Edits to a minibinder against an Anaerolineae protein

The target was the molybdenum cofactor oxidoreductase dimerisation domain-containing protein of an Anaerolineae bacterium, or possibly one domain of it.

Target sequence: MAPTSTIVYPEQGALLDDRFVLVWGLAQDGWGVDRVDVSLDGGMTWDAALLGDAARDLLDSLGVPGVPPDDVVWAIQLEAASFHLAIRSRATDLADNSEPLRAPVRATVAHVSYWLPLMLEQR

Starting binder sequence: HRTAREVADNFMDNLFPEGFPEEARQVLLNHILYLPEADRILANRFGYTPDDIAEFKEIARKLLNADPSELAPLREELVRLIEKIQERQQ

Every structure and every effect on binding described here came from computation, not experiment.

Trial 1. The starting binder, the first reference, received F20→N, R45→Y and Q86→T. Its loop residue F20 had rested on target H84, L85 and R106, R45 in helix 3 had met target P117, and Q86 in helix 5 had grazed target Q122. Predicted affinity fell, and the edits were dropped. The variant could not be placed reliably on the target, so no contacts explained the loss.

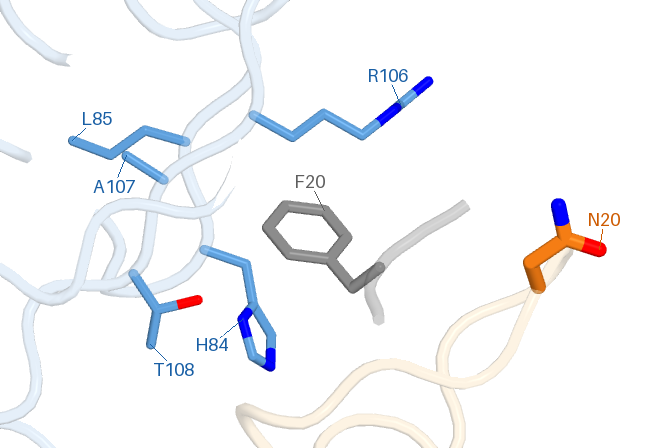
Binder F20→N, overlaid on the reference pose near target H84, L85 and R106, with the old side chain gray, the new one orange and target residues blue. Only one of the repeated predictions is pictured each time, with dashes for its possible hydrogen bonds; some don't hold up in repeat predictions, and the text doesn't count them.

Trial 2. L15→I in helix 1 came with E37→Q and A38→Y in helix 3. Binder L15 had touched target M119, E37 had met target V112 and hydrogen-bonded to S113, and A38 had brushed target V112 and L116. Swapped into the reference, the edits severely impaired modelled binding and were discarded. No dependable pose emerged. Tyrosine may have been too large for the alanine's space, though the other edits could have contributed.

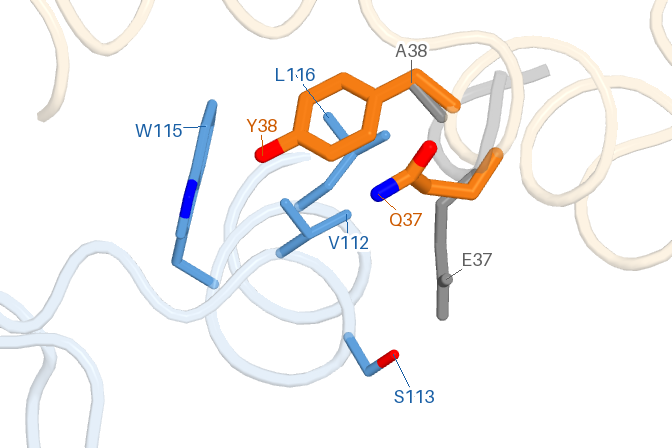
Binder A38→Y and E37→Q beside target V112, S113 and L116.

Trial 3. E18→W and F20→W changed the loop after helix 1, where E18 had just reached target R106 and F20 had covered target H84, L85 and R106. The binder was predicted to hold the target about as firmly, and the reference stood. W18 found no lasting partner and W20 kept only target H84, so the larger rings apparently added nothing useful.

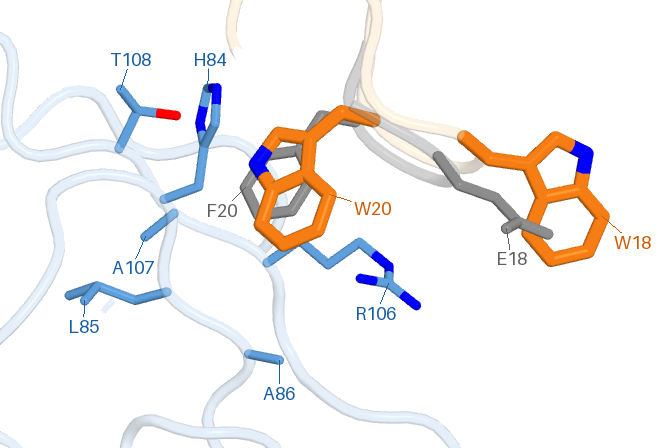
Binder F20→W and E18→W near target H84, L85 and R106.

Trial 4. V7→E in helix 1 was paired with Q86→L. V7 had sat against target L120 and Q122, while Q86 had only skimmed the latter. I read the prediction as a loss for binding, and neither edit was kept. E7 scarcely reached target M119 and L120, and L86 had no stable contact. Hydrogen bonds also vanished from binder R2 to target E121 and Q122, and from binder E37 to target S113. A charge beside a leucine plausibly unsettled this region, but V7→E was not tested alone.

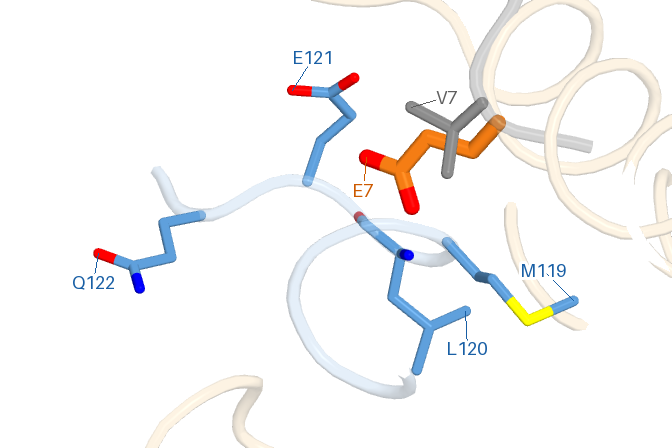
Binder V7→E beside target M119, L120 and Q122.

Trial 5. V27→M lengthened a helix 2 side chain that had leaned on target L15. Applied to the reference, it disfavored binding in the model and was set aside. M27 still met that leucine, but binder H31, a turn away, lost contact with target V112. The longer side chain may have nudged the helix out of position.

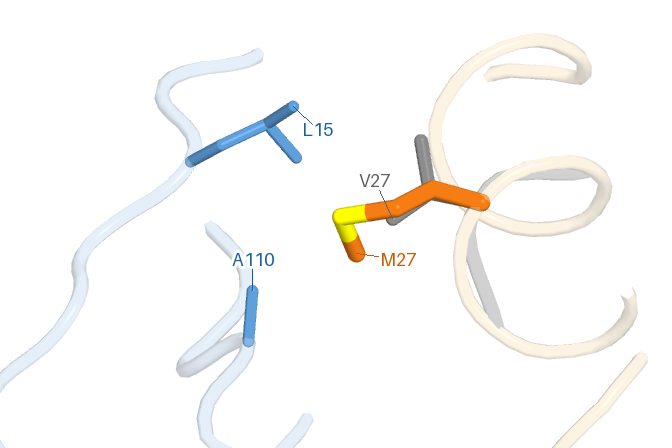
Binder V27→M near target L15 and A110.

Trial 6. L15→I, E37→R and F46→Q were combined. Binder L15 had contacted target M119, E37 had engaged target V112 and S113, and F46 in helix 3 had covered target P117 and L120. There was reason to expect weaker binding, so the reference stayed. The pose was uncertain. Losing a hydrophobic ring, reversing a charge or changing the leucine's shape could each have been responsible.

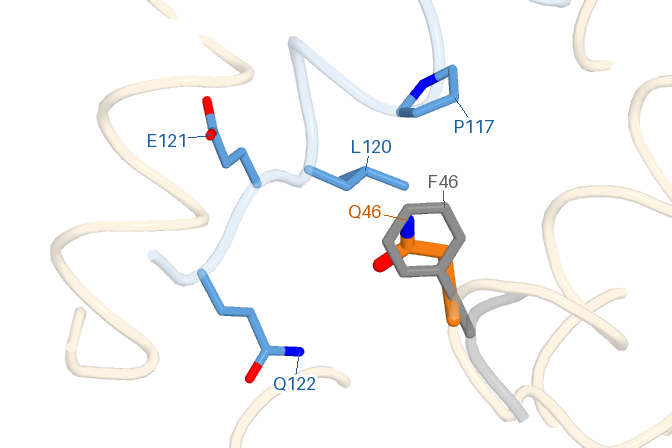
Binder F46→Q near target P117 and L120.

Trial 7. F20→G, V27→A and R45→S trimmed side chains that had touched the target at H84, L85 and R106, at L15, and at P117, respectively. Computed affinity was roughly maintained, and the edits were not adopted. A27 still reached target L15, while G20 and S45 made no persistent contact. This suggested that binder F20 and R45 were dispensable, and that their removal alone did not explain trial 1.

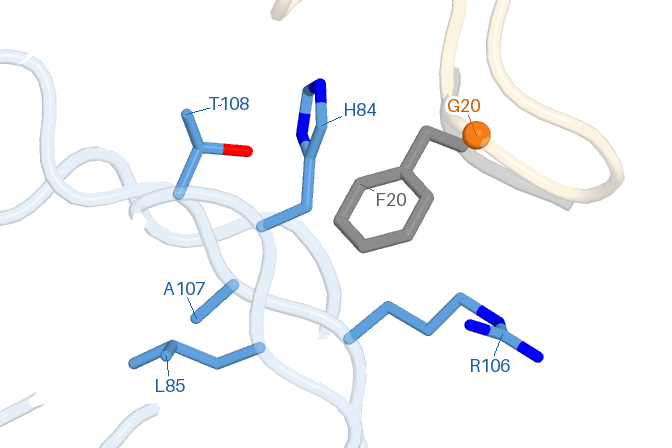
Binder F20→G near target H84, L85 and R106.

Trial 8. L28→F accompanied E37→S. L28 in helix 2 had nestled against target A110 and W115, and E37 had contacted target V112 and S113. Introduced into the reference, the pair impaired predicted binding and was dropped. With no trustworthy pose, I could not distinguish crowding by the new ring from loss of the glutamate's interactions.

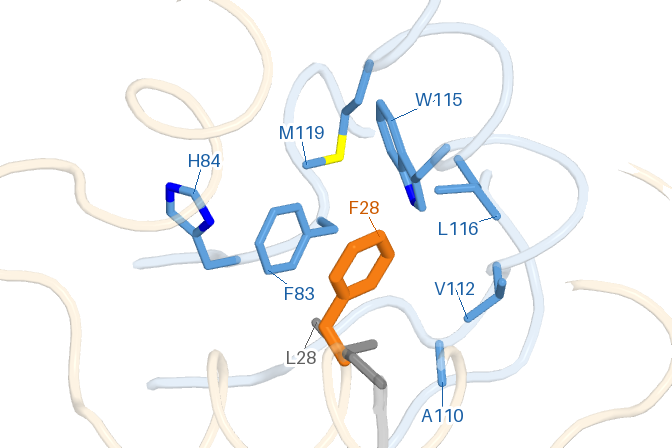
Binder L28→F among target F83, A110 and W115.

Trial 9. L42→F and F46→Y altered helix 3, where L42 had met target L116 and F46 had met target P117 and L120. The modelled binder gripped the target about as firmly, leaving the reference unchanged. F42 reached target L116 and L120, Y46 kept target L120 and hydrogen-bonded to E121, and binder L28 gained target F83. However, binder Y46 and I41 no longer touched target P117, so gains and losses may have cancelled.

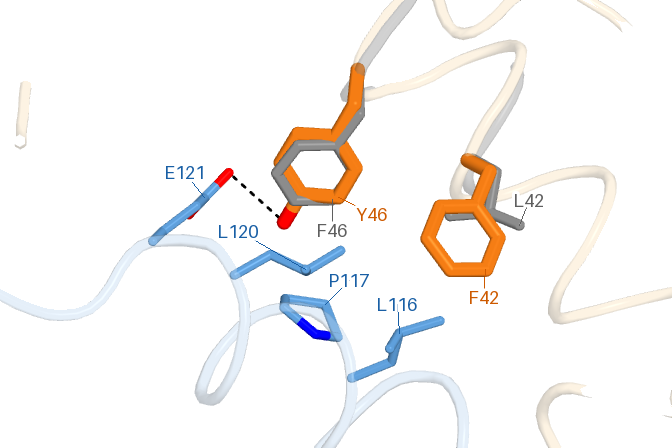
Binder F46→Y and L42→F beside target L116, P117, L120 and E121.

Trial 10. R2→E reversed a charge near the binder's N terminus. R2 had hydrogen-bonded to the backbone of target E121 and lain against Q122, pairing with it backbone to backbone. To my eye, the prediction was a non-event for binding, and the edit was not retained. E2 only grazed those residues, which implied that the arginine's contacts contributed little overall.

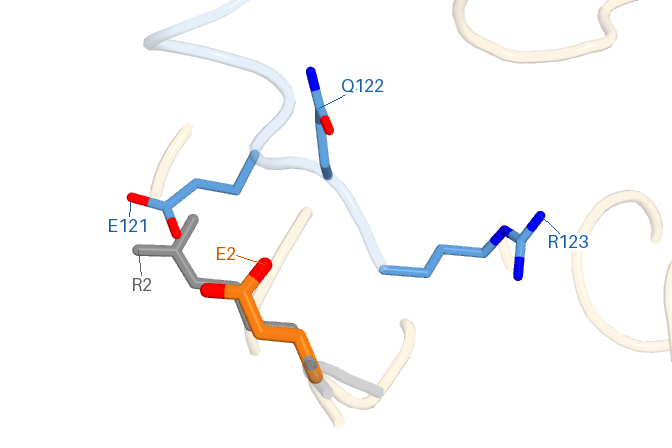
Binder R2→E near target E121, Q122 and R123.

Trial 11. H31→Q replaced a helix 2 histidine that had touched target A110, V112 and W115, hydrogen-bonding to W115 and the A110 backbone. The edit favored binding in the model, and this variant became the reference. Q31 preserved both hydrogen bonds and the V112 contact, while binder L28 gained target F83 and binder Q86 hydrogen-bonded to target Q122. A flexible side chain may have let the helix settle better than the rigid ring had.

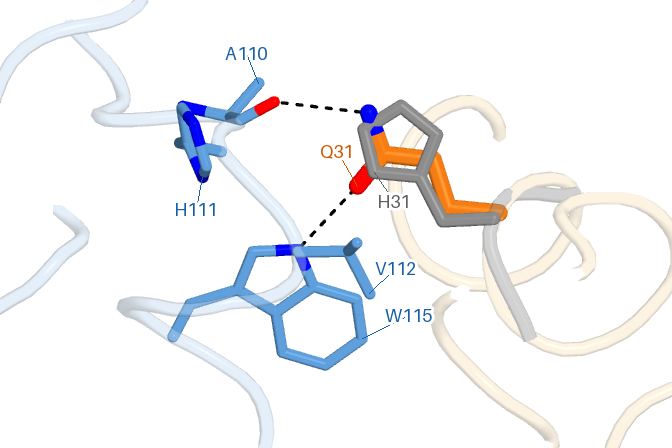
Binder H31→Q beside target A110, V112 and W115.

Trial 12. R2→K and P17→I changed two loop residues, of which R2 had engaged target E121 and Q122 and P17 had rested on target H84. The calculation gave reason to expect stronger binding, and both edits were carried forward. K2 kept the backbone pairing with target Q122 and reached R123, though the bond to E121 was gone. I17 stayed on target H84, and binder F11 gained target L120. Removing proline might have eased the seating of helix 1, but neither edit was isolated.

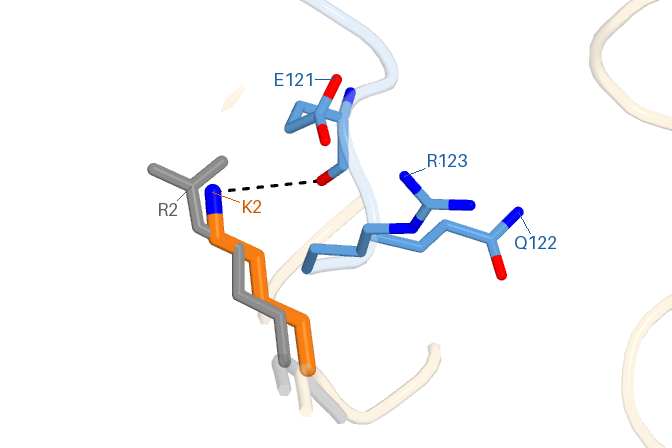
Binder R2→K near target E121, Q122 and R123.

Trial 13. I32→M in helix 2 came with R40→E in helix 3. I32 had lain against target W115 and L116, whereas R40 had no regular target partner. Predicted affinity stayed about level, and the reference was retained. M32 kept both contacts, E40 stayed clear of the target, and binder I41 lost target V112. Methionine seemed an adequate hydrophobic substitute with no evident advantage.

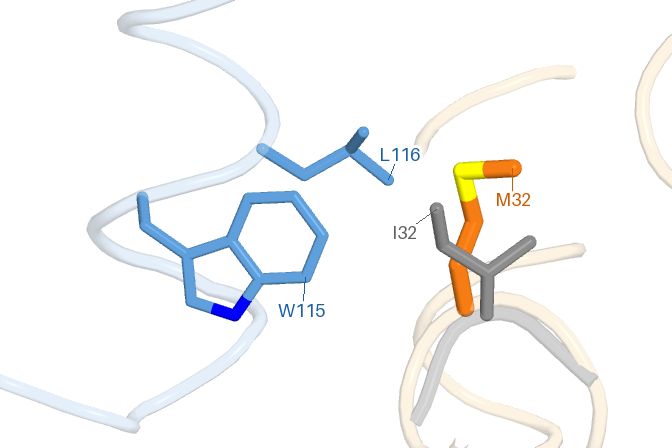
Binder I32→M beside target W115 and L116.

Trial 14. K2→E was combined with A38→W. K2 had run along target Q122 and R123, and A38 had lightly touched target V112 and L116. Placed in the reference, the pair sharply impaired computed binding and was rejected. No reliable pose was found. Since glutamate at position 2 had been tolerated in an earlier background, I suspected crowding by the tryptophan.

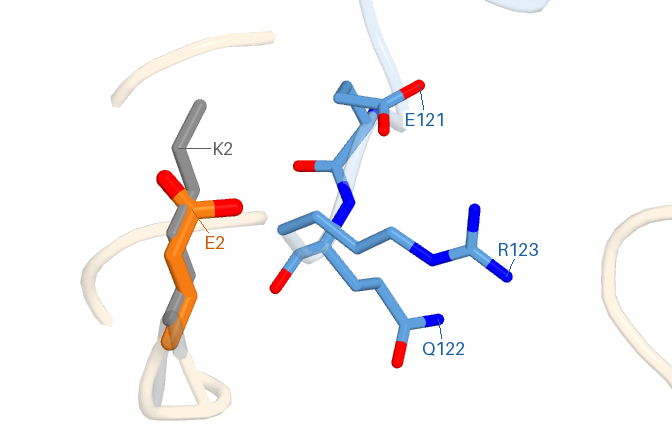
Binder K2→E, overlaid on the reference pose near target E121, Q122 and R123.

Trial 15. H1→M and L35→D were made together. The terminal H1 had brushed target Q122, and L35, in the loop after helix 2, had rested on target V112. The binder was expected to hold on about as firmly, and the pair was not kept. M1 lay against target Q122 and R123, but D35 hardly reached target V112 and binder I41 lost it. A gain at the terminus may have offset a loss at the valine, or neither mattered much.

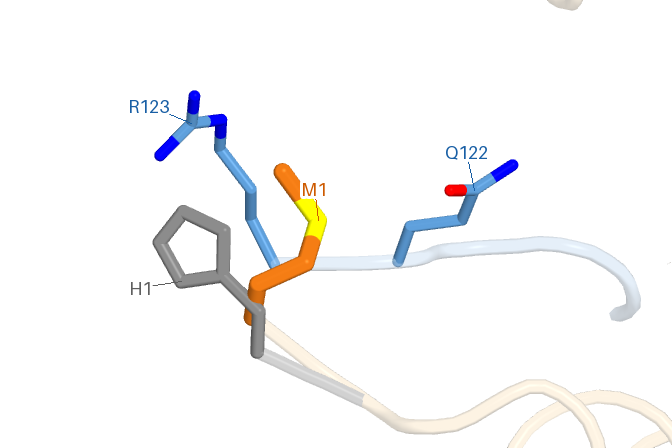
Binder H1→M near target Q122 and R123.

Trial 16. H1→M was paired with A24→N in helix 2. H1 had skimmed target Q122, and A24 had touched target T108. As I saw it, this was a predicted gain for binding, and both edits entered the reference. M1 rested on target Q122. N24 met target L15 and hydrogen-bonded to T108 and the G13 backbone, although binder F56 lost target L120. The new hydrogen bonds offered a plausible explanation, but A24→N was never tried alone.

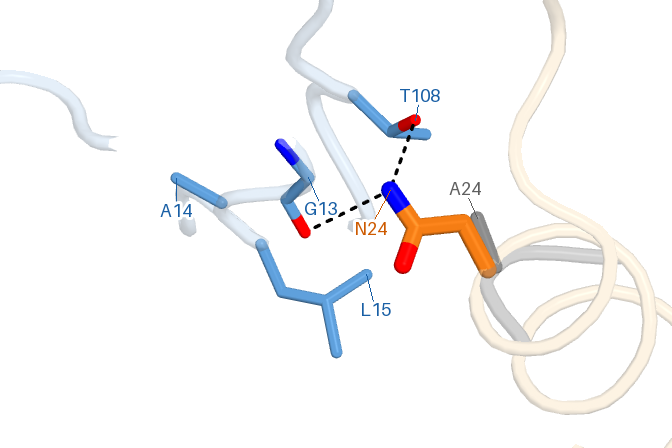
Binder A24→N among target G13, L15 and T108.

Trial 17. Q31→M, L42→I and F56→L came together. Q31 had hydrogen-bonded to target A110 and W115 and touched V112, while L42 and the helix 4 residue F56 had both contacted target L116. Applied to the reference, the set favored modelled binding and was carried forward. M31 lay against target A110 and W115, I42 kept target L116, and L56 had no lasting contact. Binder V7 lost target L120, L28 lost target T108, and Q86 lost its bond to target Q122. Hydrophobic packing on the tryptophan may have repaid the missing hydrogen bonds, but the contacts did not clearly explain the gain or single out an edit.

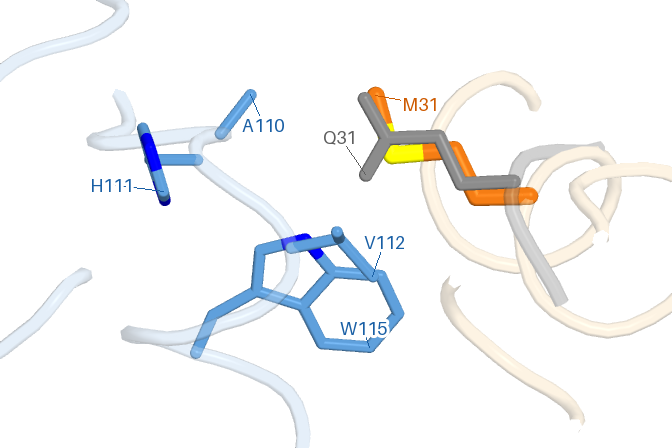
Binder Q31→M beside target A110, V112 and W115.

Trial 18. F11→W in helix 1 accompanied A38→L. F11 had covered target M119 and L120, and A38 had just reached target V112 and L116. There was reason to expect far weaker binding, and the edits were discarded. The variant had no dependable pose. Tryptophan may have overfilled its site, but every enlargement of A38 had coincided with a large predicted loss, suggesting little room there.

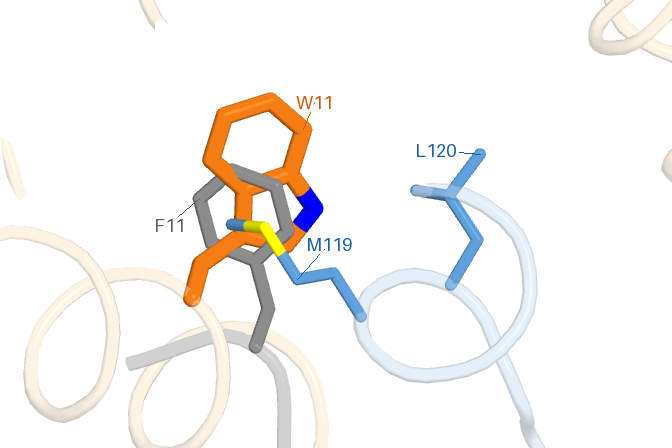
Binder F11→W beside target M119 and L120.

The best design came from trial 17 and carried H1→M, R2→K, P17→I, A24→N, H31→M (by way of Q), L42→I and F56→L. It was predicted to bind far better than the start, with a confidently modelled interface.

Final binder sequence: MKTAREVADNFMDNLFIEGFPEENRQVLLNMILYLPEADRIIANRFGYTPDDIAELKEIARKLLNADPSELAPLREELVRLIEKIQERQQ

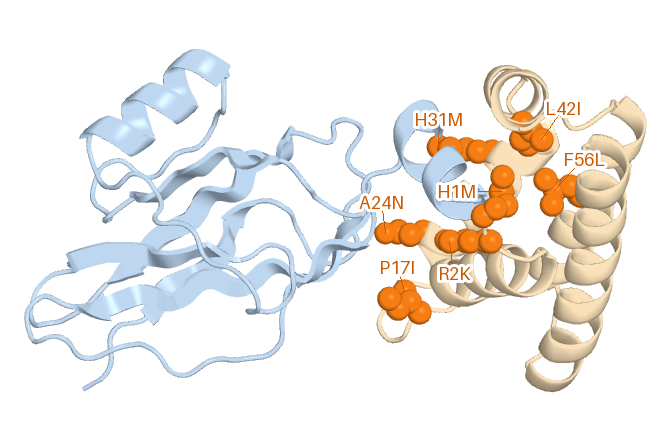
The final complex, with the target pale blue, the binder pale orange and side chains that differ from the start as orange spheres.

The predictions favored a close hydrophobic fit around the target's helical stretch from V112 to L120. Binder F11 and L15 covered target M119, binder L28, M31 and I32 surrounded target W115, and binder I41, I42 and F46 lined target L116, P117 and L120. Position 31 did better with flexible glutamine than with histidine, and ended as methionine. Hydrogen bonds bordered this core, from binder N10 to the target L118 and M119 backbone, from the binder N14 and K2 backbones to target H84 and Q122, and from binder N24 to target G13 and T108. Binder N10, N14 and I41 were never edited, so their importance rested on contacts alone.

Added bulk was generally unrewarded. The predictions favored a small residue at binder position 27 and, judging from combined edits, alanine at 38, valine rather than a charge at 7, no enlargement at 11 or 28, and retention of L15 and E37. Positions 2, 20 and 45 were more forgiving than their contacts suggested. The clearest thing to avoid was a large side chain at binder position 38, facing target V112 and L116.